# Editing a nanobody against a bacterial protein-L-isoaspartate O-methyltransferase

An isoleucine at the end of a helix marked this site on protein-L-isoaspartate O-methyltransferase from Pseudomonadota, setting a hydrophobic side chain among loops and charged helical faces.

Target sequence: MRHVVTDPKRTAANRQGIGMTSQRTRERLVDQLIALGVQDVRVLDVMRSTPRHLFLDEALAHRAYEDKSLPIGHNQTLSRPYTVARMSELLLASCAAKKVLEIGTGSGYQTSVLAQLVPRLLTMERIEPLLDRARDRLQQIGIHNVVYKHGDGHEGWPAREPFDGIMVTAAPLQVPQALQWQLSEGGCMIIPVGDNDQYLLKITRSGNHFSKQKIEAANFVPLVNGLL

Starting nanobody: QVQLVETGGGLVQPGGSLRLSCTASGFKGRIVIATWYRQAPGKQRELVAVIRVLIGLTNYTDSVRGRFTISRDNTKNMVYLQMNSLKPEDTAVYYCNVNFNDSWGQGTQVTVSS

Modelled complex:
């Protein structure tokens, strides 16, 4: 009889990795993130412990801890560890982050990092097979403070607004208006914007005004309309 | 080299209580997640309780919710599982884990029988 996916022992062995996915390899990644300027100790501690290799196909697991983006199918990518860490620390520095919306669940890796840093996380993915897989992975490793929606990221999640923080992990050509209006007072959105020349923006809400700060260059897949 | 040592198991009657302890040593950084698992005879190891240390959230599998409490000592690498209103179905070897560690301790046997 085949082992069930929810076997804690087999799940734990997969989480922990072998050889190129070991704890030492993850610690070396953290040293690289520090050298690249990631400063938030909470984020660094989460990056050290989180088994990134479980969010990739087994064929790619040996590359999980290189600071590179990797394919996850459906023309989507798993962001560089640097990008994940950097966006996480920006969000935490910019708002109370009590209730956070993530646009672009993808493989679930950024979701798993955020779920260890914020008490309430909602995540949206337009591609249903990716969302289903991400939910299974997160439950398998014991992360239960996440609510999932198959939906169009441009619309946000009006039934659950407002959000203290919004993190967008795919790049629209311009900031979606719906997302800005779903921020709580003093809330913050971290979002890449553009096509060939993308920049990561920090947007902060104050009343009916939204301040925008350009942070750094970015390279994300496009935020696509509609559902799959 | 991370070491995990579980203690506090034993034989108890239905309705009784036990407090499990987990000592973790030999790792860098701080504990960000701690978990308890259990494995009953002939069954697969299952997640029982989790605490996300940085945000103070706990969660439990449905069969133990309201009866078990996971906690930790803020000053040390100690994790606890308070088990109340124990049932024969809780009979298992209990294992802790921290930070998705790749090795396991010996576990501690909990036996609930009349």
């Amino acid at each position: 009889m085949r082992h069930v996916v929810t076997d804690p022992k087999r799940t734990a062995a997969n989480r922990q990795g072998i050889g190129m996915t070991s704890q030492r390899t993850r610690e070396r990644l953290v040293d690289q993130l520090i050298a690249l300027g990631v400063q938030d100790v909470r984020v660094l501690d989460v990056m050290r412990s989180t088994p990134r290799h479980l969010f990739l196909d087994e064929a790619l697991a040996h590359r999980a801890y290189e600071d590179k983006s990797l394919p996850i199918g459906h023309n989507q990518t798993l962001s560089r560890p640097y990008t994940v860490a950097r966006m996480s620390e920006l969000l935490l520095a910019s708002c109370a982050a009590k209730k956070v919306l993530e646009i672009g669940t993808g493989s679930g890796y950024q979701t798993s990092v955020l779920a260890q840093l914020v008490p309430r996380l909602l995540t949206m993915e337009r591609i249903e097979p990716l969302l289903d897989r991400a939910r299974d992975r997160l439950q398998q490793i014991g992360i239960h403070n996440v609510v999932y929606k198959h939906g169009d990221g441009h619309e946000g999640w009006p039934a659950r607004e407002p959000f203290d923080g919004i993190m967008v992990t795919a790049a629209p050509l311009q900031v979606p208006q719906a997302l800005q209006w779903q921020l709580s007072e003093g809330g913050c959105m971290i979002i890449p914007v553009g096509d060939n020349d993308q920049y990561l923006l920090k947007i902060t809400r104050s009343g009916n005004h939204f301040s925008k700060q350009k942070i750094e260059a970015a390279n994300f897949v496009p935020l696509v309309n509609g559902l799959l | 080299q991370v070491q995990l040592v579980e203690t506090g198991g034993g034989l108890v009657q239905p309705g009784g209580s036990l407090r499990l302890s987990c000592t973790a040593s030999g790792f860098k950084g701080r504990i960000v997640i701690a978990t308890w698992y259990r494995q009953a005879p002939g069954k697969q190891r299952e997640l029982v309780a989790v605490i996300r240390v940085l945000i103070g959230l706990t969660n439990y599998t449905d069969s133990v919710r309201g009866r078990f409490t996971i906690s930790r000592d803020n000053t040390k690498n100690m994790v606890y599982l308070q088990m109340n209103s124990l049932k024969p179905e809780d009979t298992a070897v209990y294992y802790c884990n921290v930070n998705f560690n790749d090795s396991w301790g010996q576990g501690t046997q909990v036996t609930v029988s009349s």

Nothing was measured in a laboratory: every structure and outcome was a computed prediction. Numbering is sequential along each chain, not by an antibody scheme, and residues belong to the nanobody unless assigned to the target. Each mutant was made from the current lead, the best design up to that point.

## 1. p.Leu54Pro and p.Ile55Lys

The mutant carrying p.Leu54Pro and p.Ile55Lys was predicted to bind far less strongly than the starting design. In the second binding loop, CDR2, Leu54 had rested against target Arg42, and Ile55 against target Leu117 and Val118. The mutant could not be placed reliably. Proline may have distorted the loop, or lysine may have brought charge onto a hydrophobic patch.

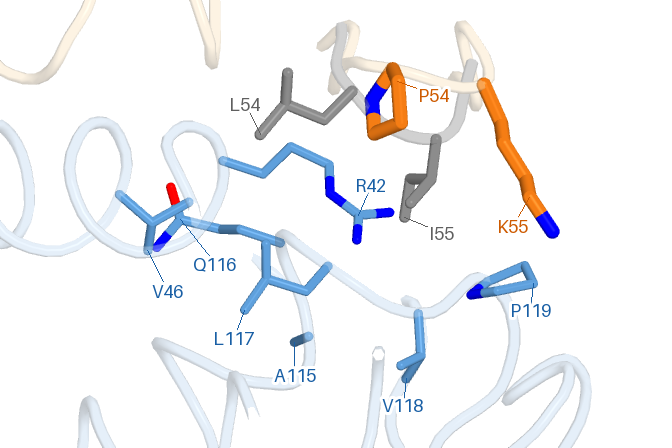
Edits p.Leu54Pro and p.Ile55Lys overlaid on the earlier pose near target Arg42, Leu117 and Val118, with old side chains gray, new ones orange and target residues blue. These views use one predicted model apiece and draw its polar contacts as dashes; some don't hold up in repeat predictions, and the text doesn't count them.

## 2. p.Lys28Arg and p.Leu54Thr

For p.Lys28Arg with p.Leu54Thr, binding was expected to fall. Lys28 in CDR1 had lain against target Glu27, and no dependable pose showed what replaced that contact. Arginine kept the charge, whereas threonine offered target Arg42 less nonpolar surface, but either edit could have been responsible.

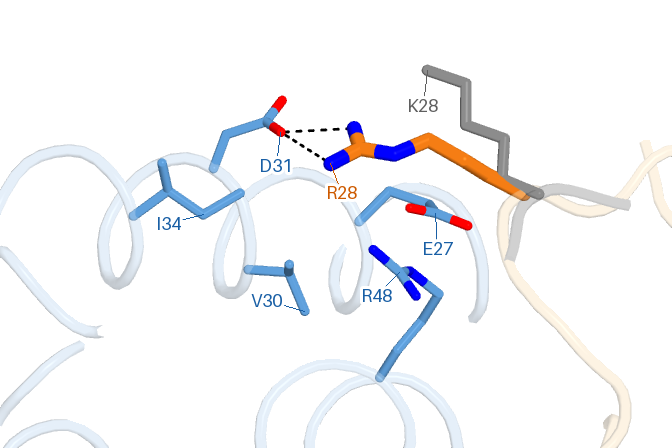
Edit p.Lys28Arg with target Glu27, Asp31 and Arg48.

## 3. p.Leu54Tyr

Compared with the current lead, p.Leu54Tyr showed little change in predicted affinity. Tyrosine preserved the packing against target Arg42 and added a hydrogen bond to target Asp45. That bond may only have replaced bonds to water, and leucine was retained.

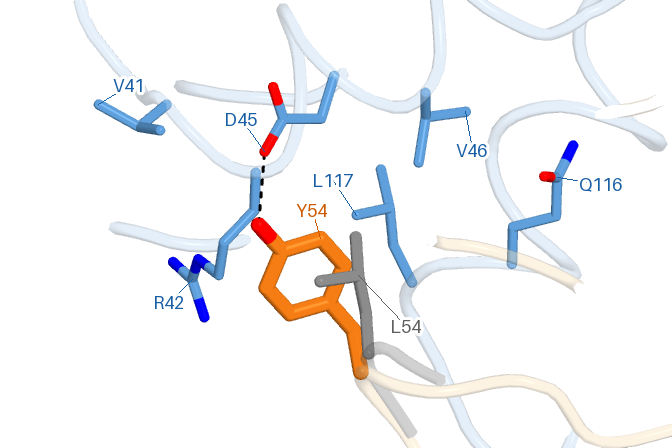
Edit p.Leu54Tyr beside target Arg42 and Asp45.

## 4. p.Ile55Asn

With p.Ile55Asn, the modelled nanobody bound far worse. Asparagine is close to isoleucine in size but polar, and the complex became uncertain. This suggested that target Leu117 and Val118 needed a hydrophobic partner in CDR2.

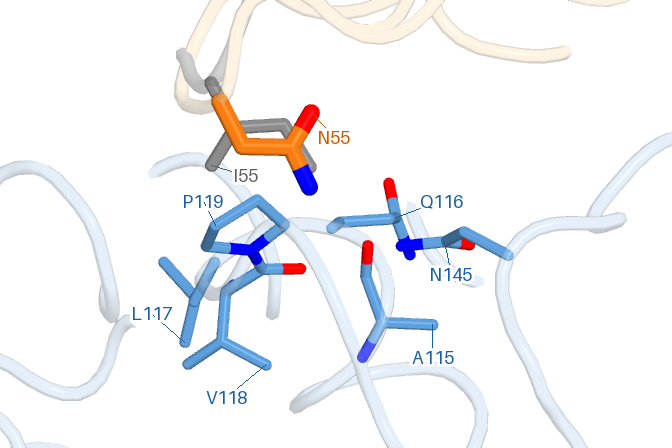
Edit p.Ile55Asn overlaid on the earlier pose near target Leu117, Val118 and Pro119.

## 5. p.Gly29Tyr and p.Asp102Ser

The computed consequence of p.Gly29Tyr with p.Asp102Ser was a gain in binding, and this mutant became the current lead. In CDR1, Gly29 had only grazed target Asp45 and Arg48, whereas tyrosine lay against target Glu27 and Arg48. In CDR3, Asp102 had contacted target Gln16, while serine just brushed target Ile18, Gly19 and Thr21.

The nanobody shifted, parting Lys28 from target Glu27 and Val32 from target Asp45. The ring's added surface plausibly helped, but neither edit was tested alone.

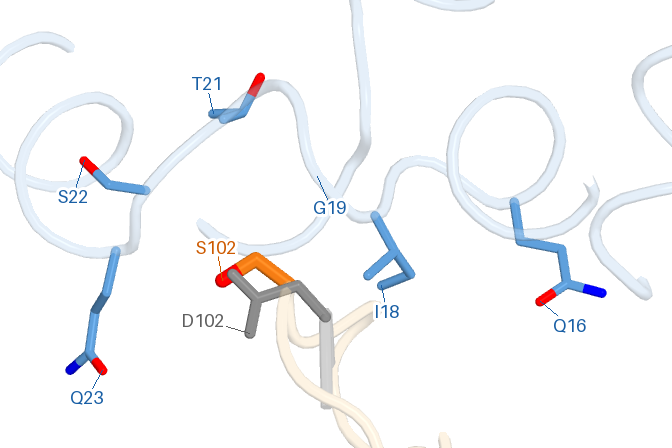
Edit p.Asp102Ser with target Gln16, Ile18, Gly19 and Thr21.

## 6. p.Tyr29Ile and p.Leu57Tyr

The mutant with p.Tyr29Ile and p.Leu57Tyr was predicted to bind much less strongly than the current lead. It gave up the ring against target Glu27 and Arg48 and enlarged the CDR2 residue facing target Pro119 and Asn145. No trustworthy pose emerged, and the two effects could not be separated.

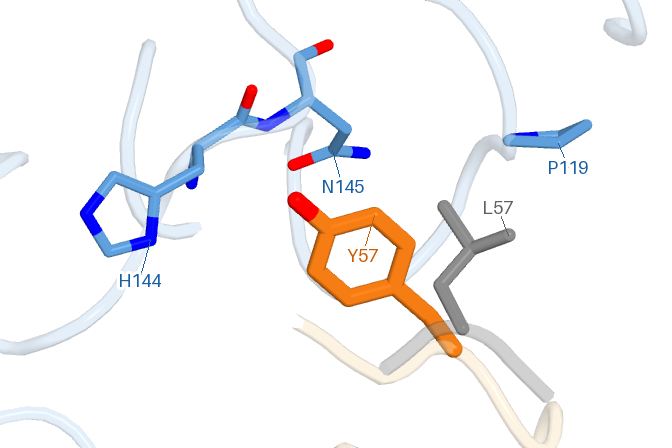
Edit p.Leu57Tyr overlaid on the earlier pose near target Pro119, His144 and Asn145.

## 7. p.Asn99Asp and p.Phe100Asn

For p.Asn99Asp with p.Phe100Asn, both in CDR3, binding was expected to fall steeply. Asn99 had touched target Ser49. Phe100 had nestled among target Ser49, Thr50, Pro51 and Ile141, with its backbone hydrogen-bonded to target Arg26. Removing so well surrounded a ring could explain why no clear binding mode remained, although the new charge at 99 may have contributed.

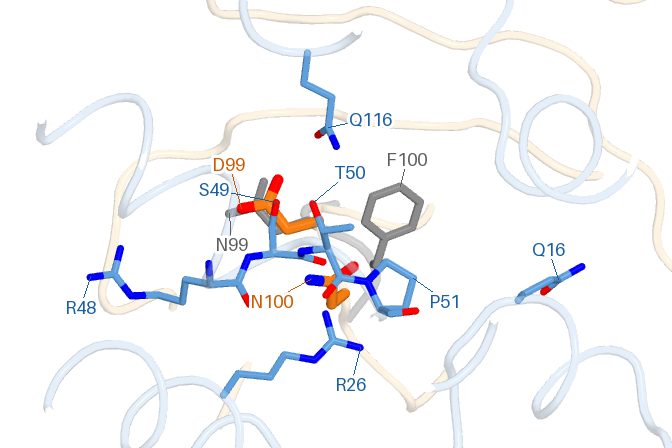
Edits p.Asn99Asp and p.Phe100Asn overlaid on the earlier pose near target Arg26, Ser49 and Pro51.

## 8. p.Tyr29Ser and p.Val50Tyr

Against the current lead, p.Tyr29Ser with p.Val50Tyr showed a large loss of predicted affinity. Val50 in CDR2 had sat against target Gly142, where the close approach to backbone may have left little room for tyrosine. Serine also removed the ring at 29. The mutant's placement was uncertain, and both explanations stayed open.

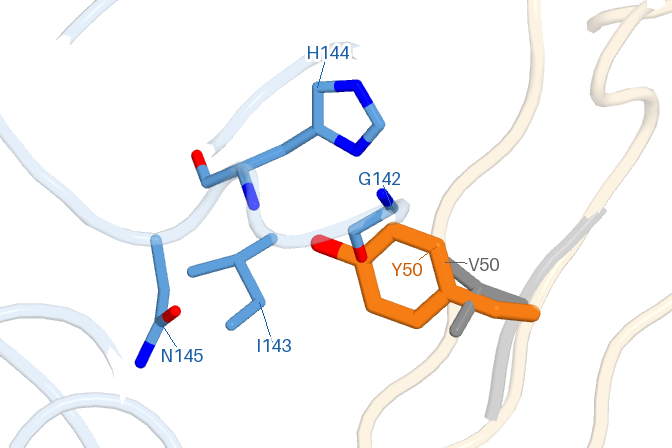
Edit p.Val50Tyr overlaid on the earlier pose near target Gly142, Ile143 and His144.

## 9. p.Leu57Phe

With p.Leu57Phe, the modelled nanobody bound worse. Phenylalanine kept leucine's contact with target Asn145 but lost target Pro119, and nearby Ile55 came away from target Gln116. Since both side chains are hydrophobic, shape was the likelier problem.

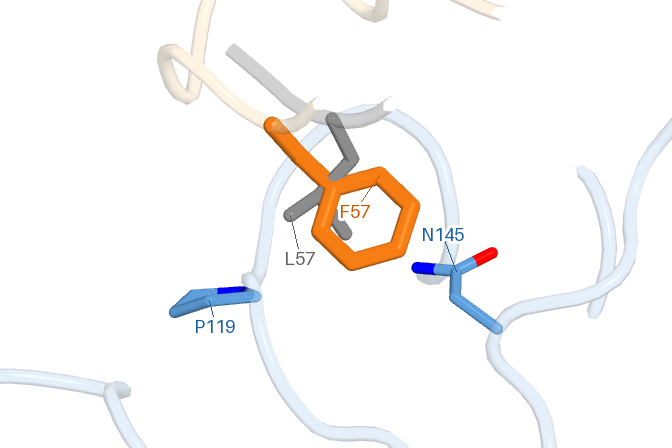
Edit p.Leu57Phe beside target Pro119 and Asn145.

## 10. p.Asn101Asp

The computed effect of p.Asn101Asp was a large loss of binding. Asn101 in CDR3 had no consistent partner, while aspartate hydrogen-bonded to the backbone of target Gln23. As the pose moved, Val32 met target Asp45, the Asn99 backbone bonded to target Arg26, and Phe100 reached target Met20. Meanwhile, Leu57 left target Pro119 and Phe100 left target Thr50. These mixed changes did not explain so large a drop.

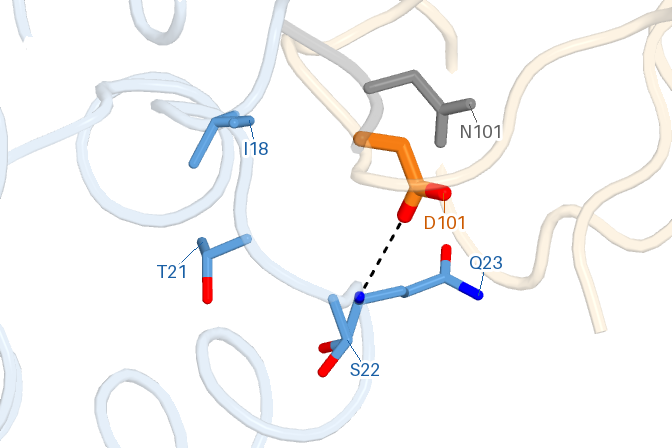
Edit p.Asn101Asp with target Thr21, Ser22 and Gln23.

## 11. p.Phe100Tyr

The p.Phe100Tyr mutant was predicted to bind far more strongly and became the current lead. The ring no longer met target Thr50 but stayed against target Ser49, Pro51 and Ile141, and the backbone bond to target Arg26 survived. Tyrosine also hydrogen-bonded to the backbone of target Ile141. Carbonyls at a helix end often lack partners within the helix, so the added hydroxyl probably found a ready acceptor.

In the accompanying shift, Arg52 gained hydrogen bonds to target Gln116 and the target Ile141 backbone, while Leu57 lost target Pro119.

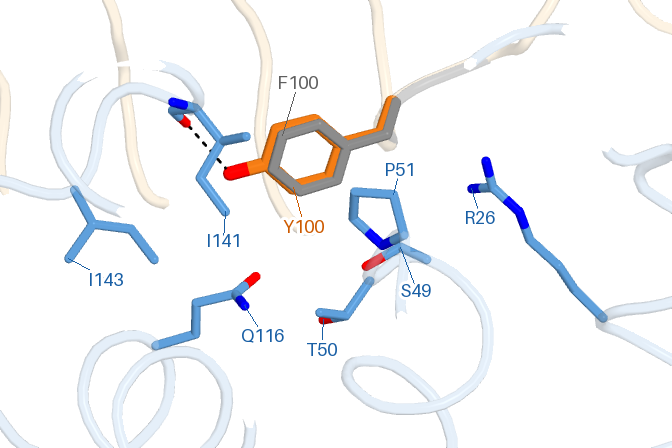
Edit p.Phe100Tyr among target Arg26, Ser49, Pro51 and Ile141.

## 12. p.Ile33Phe

For p.Ile33Phe in CDR1, binding was expected to fall sharply. Isoleucine had only skimmed target Ile141, and phenylalanine did little more against target Ile141 and Gly142. However, the pose changed and Tyr100 lost target Ser49, suggesting that the extra bulk disturbed neighbouring packing.

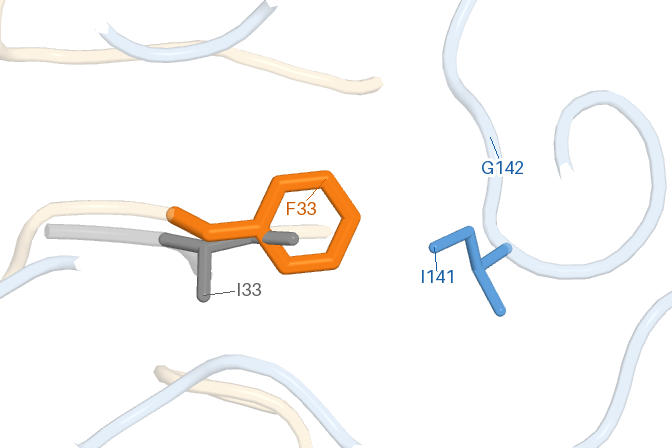
Edit p.Ile33Phe near target Ile141 and Gly142.

## 13. p.Leu57Gln

Relative to the current lead, p.Leu57Gln showed a large loss of predicted affinity. Leucine had leaned on target Asn145, whereas glutamine yielded no credible pose. Together with the phenylalanine result, this implied a preference for a modestly sized aliphatic side chain, even beside a polar target residue.

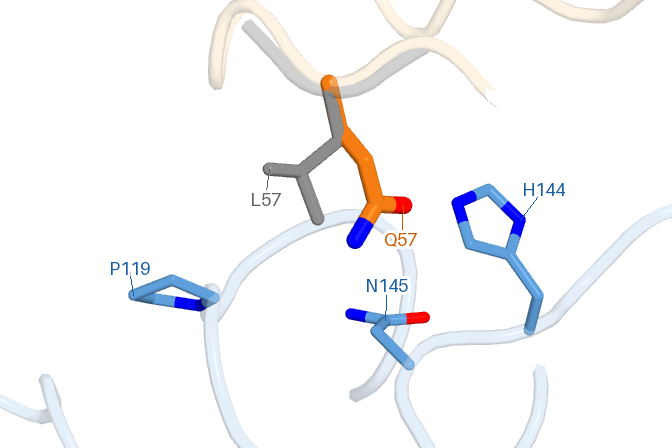
Edit p.Leu57Gln overlaid on the earlier pose near target Pro119, His144 and Asn145.

## 14. p.Arg52Gln

With p.Arg52Gln in CDR2, the modelled nanobody bound better and became the current lead. Arginine had contacted target Ile143 and hydrogen-bonded to target Gln116 and the backbones of target Ile141 and Gly142. Glutamine instead bonded to the backbone of target Ala115.

The nanobody resettled, bringing Ile55 onto target Pro119 and the Asn99 backbone into a hydrogen bond with target Arg26. The shorter, neutral side chain may have allowed an overall fit worth more than arginine's own contacts.

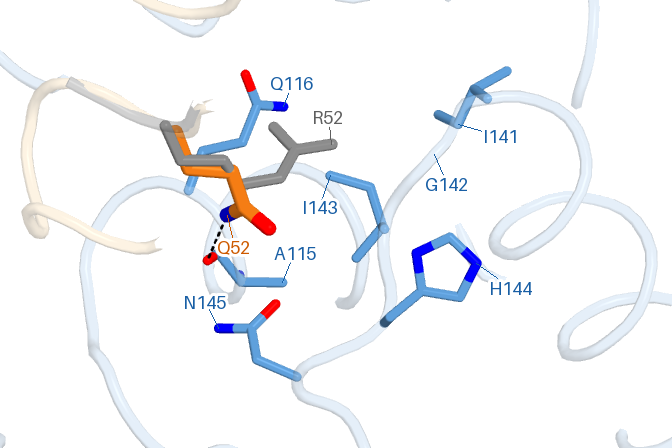
Edit p.Arg52Gln with target Ala115, Gln116, Ile141 and Gly142.

## 15. p.Leu54Lys

The computed result of p.Leu54Lys was a large loss of binding. No reliable pose remained, but repulsion from target Arg42 was a reasonable inference: uncharged leucine and tyrosine had both packed against that residue, while lysine shared its positive charge.

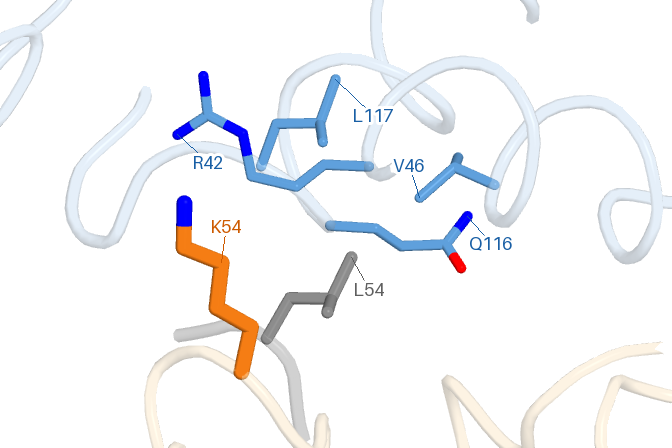
Edit p.Leu54Lys overlaid on the earlier pose near target Arg42, Val46 and Leu117.

## 16. p.Ser103Leu

The p.Ser103Leu mutant was predicted to bind about as strongly as the current lead and was not kept. Neither side chain at this CDR3 position engaged the target consistently, which probably explained the tolerance. The Asn99 backbone bond to target Arg26 disappeared without evident cost.

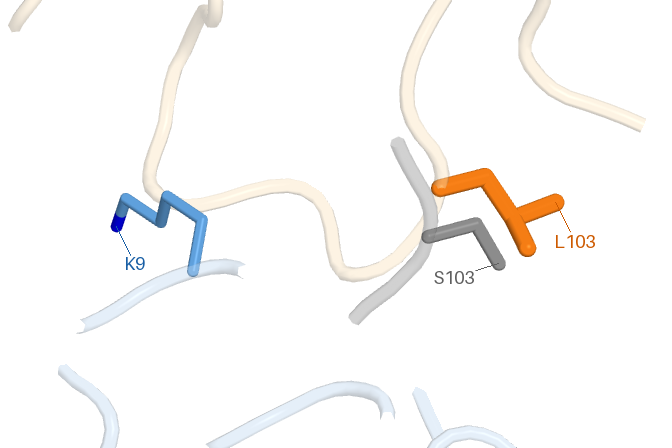
Edit p.Ser103Leu with target Lys9.

## 17. p.Asn101Ile

For p.Asn101Ile, binding was expected to hold, and the current lead stayed. Asparagine had lightly touched target Ile18 and Gly19, while isoleucine found no lasting partner. Ser102 gained target Ile18 as Tyr100 lost target Ser49. This tolerance suggested that aspartate's earlier penalty came from its charge more than from removing asparagine.

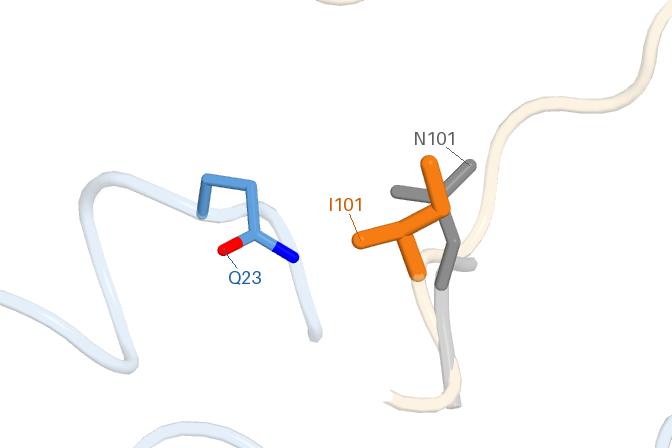
Edit p.Asn101Ile with target Gln23.

## What this target wanted

The best design was mutant 14, carrying p.Gly29Tyr, p.Arg52Gln, p.Phe100Tyr and p.Asp102Ser. It was predicted to bind far better than the starting nanobody, with a confidently modelled interface.

Final nanobody: QVQLVETGGGLVQPGGSLRLSCTASGFKYRIVIATWYRQAPGKQRELVAVIQVLIGLTNYTDSVRGRFTISRDNTKNMVYLQMNSLKPEDTAVYYCNVNYNSSWGQGTQVTVSS

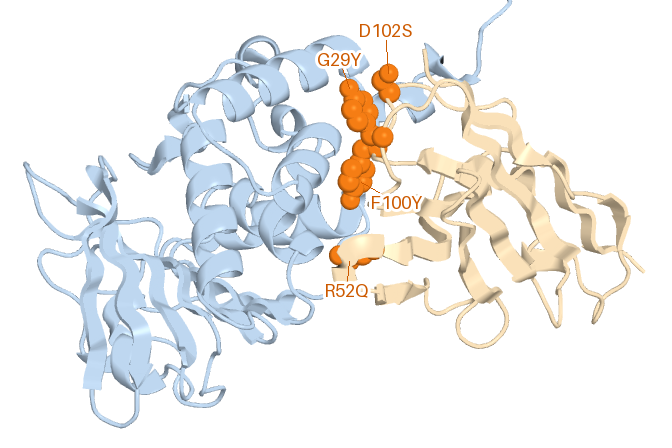
The final complex, with the target pale blue, the nanobody pale orange and side chains differing from the start as orange spheres.

The predictions favored tyrosine at 100, packing among target Ser49, Pro51 and Ile141 while bonding to the helix end. In CDR2 they favored glutamine over arginine at 52, leucine or tyrosine at 54 against target Arg42, hydrophobic isoleucine at 55 against target Leu117 to Pro119, and leucine at 57. Tyr29, against target Glu27 and Arg48, was favored jointly with Ser102.

Other contacts in the final model went untested, including the salt bridge from Arg30 to target Asp45 and the framework packing of Tyr37 on target Ile18 and Trp104 on target Lys9 and Asn14.

The predictions argued against positive charge at 54, negative charge at 101, polar amides at 55 or 57, and aromatic bulk at 33 or 57. An added hydrogen bond was not enough by itself, and seemed most useful when it reached target backbone while the main hydrophobic packing stayed in place.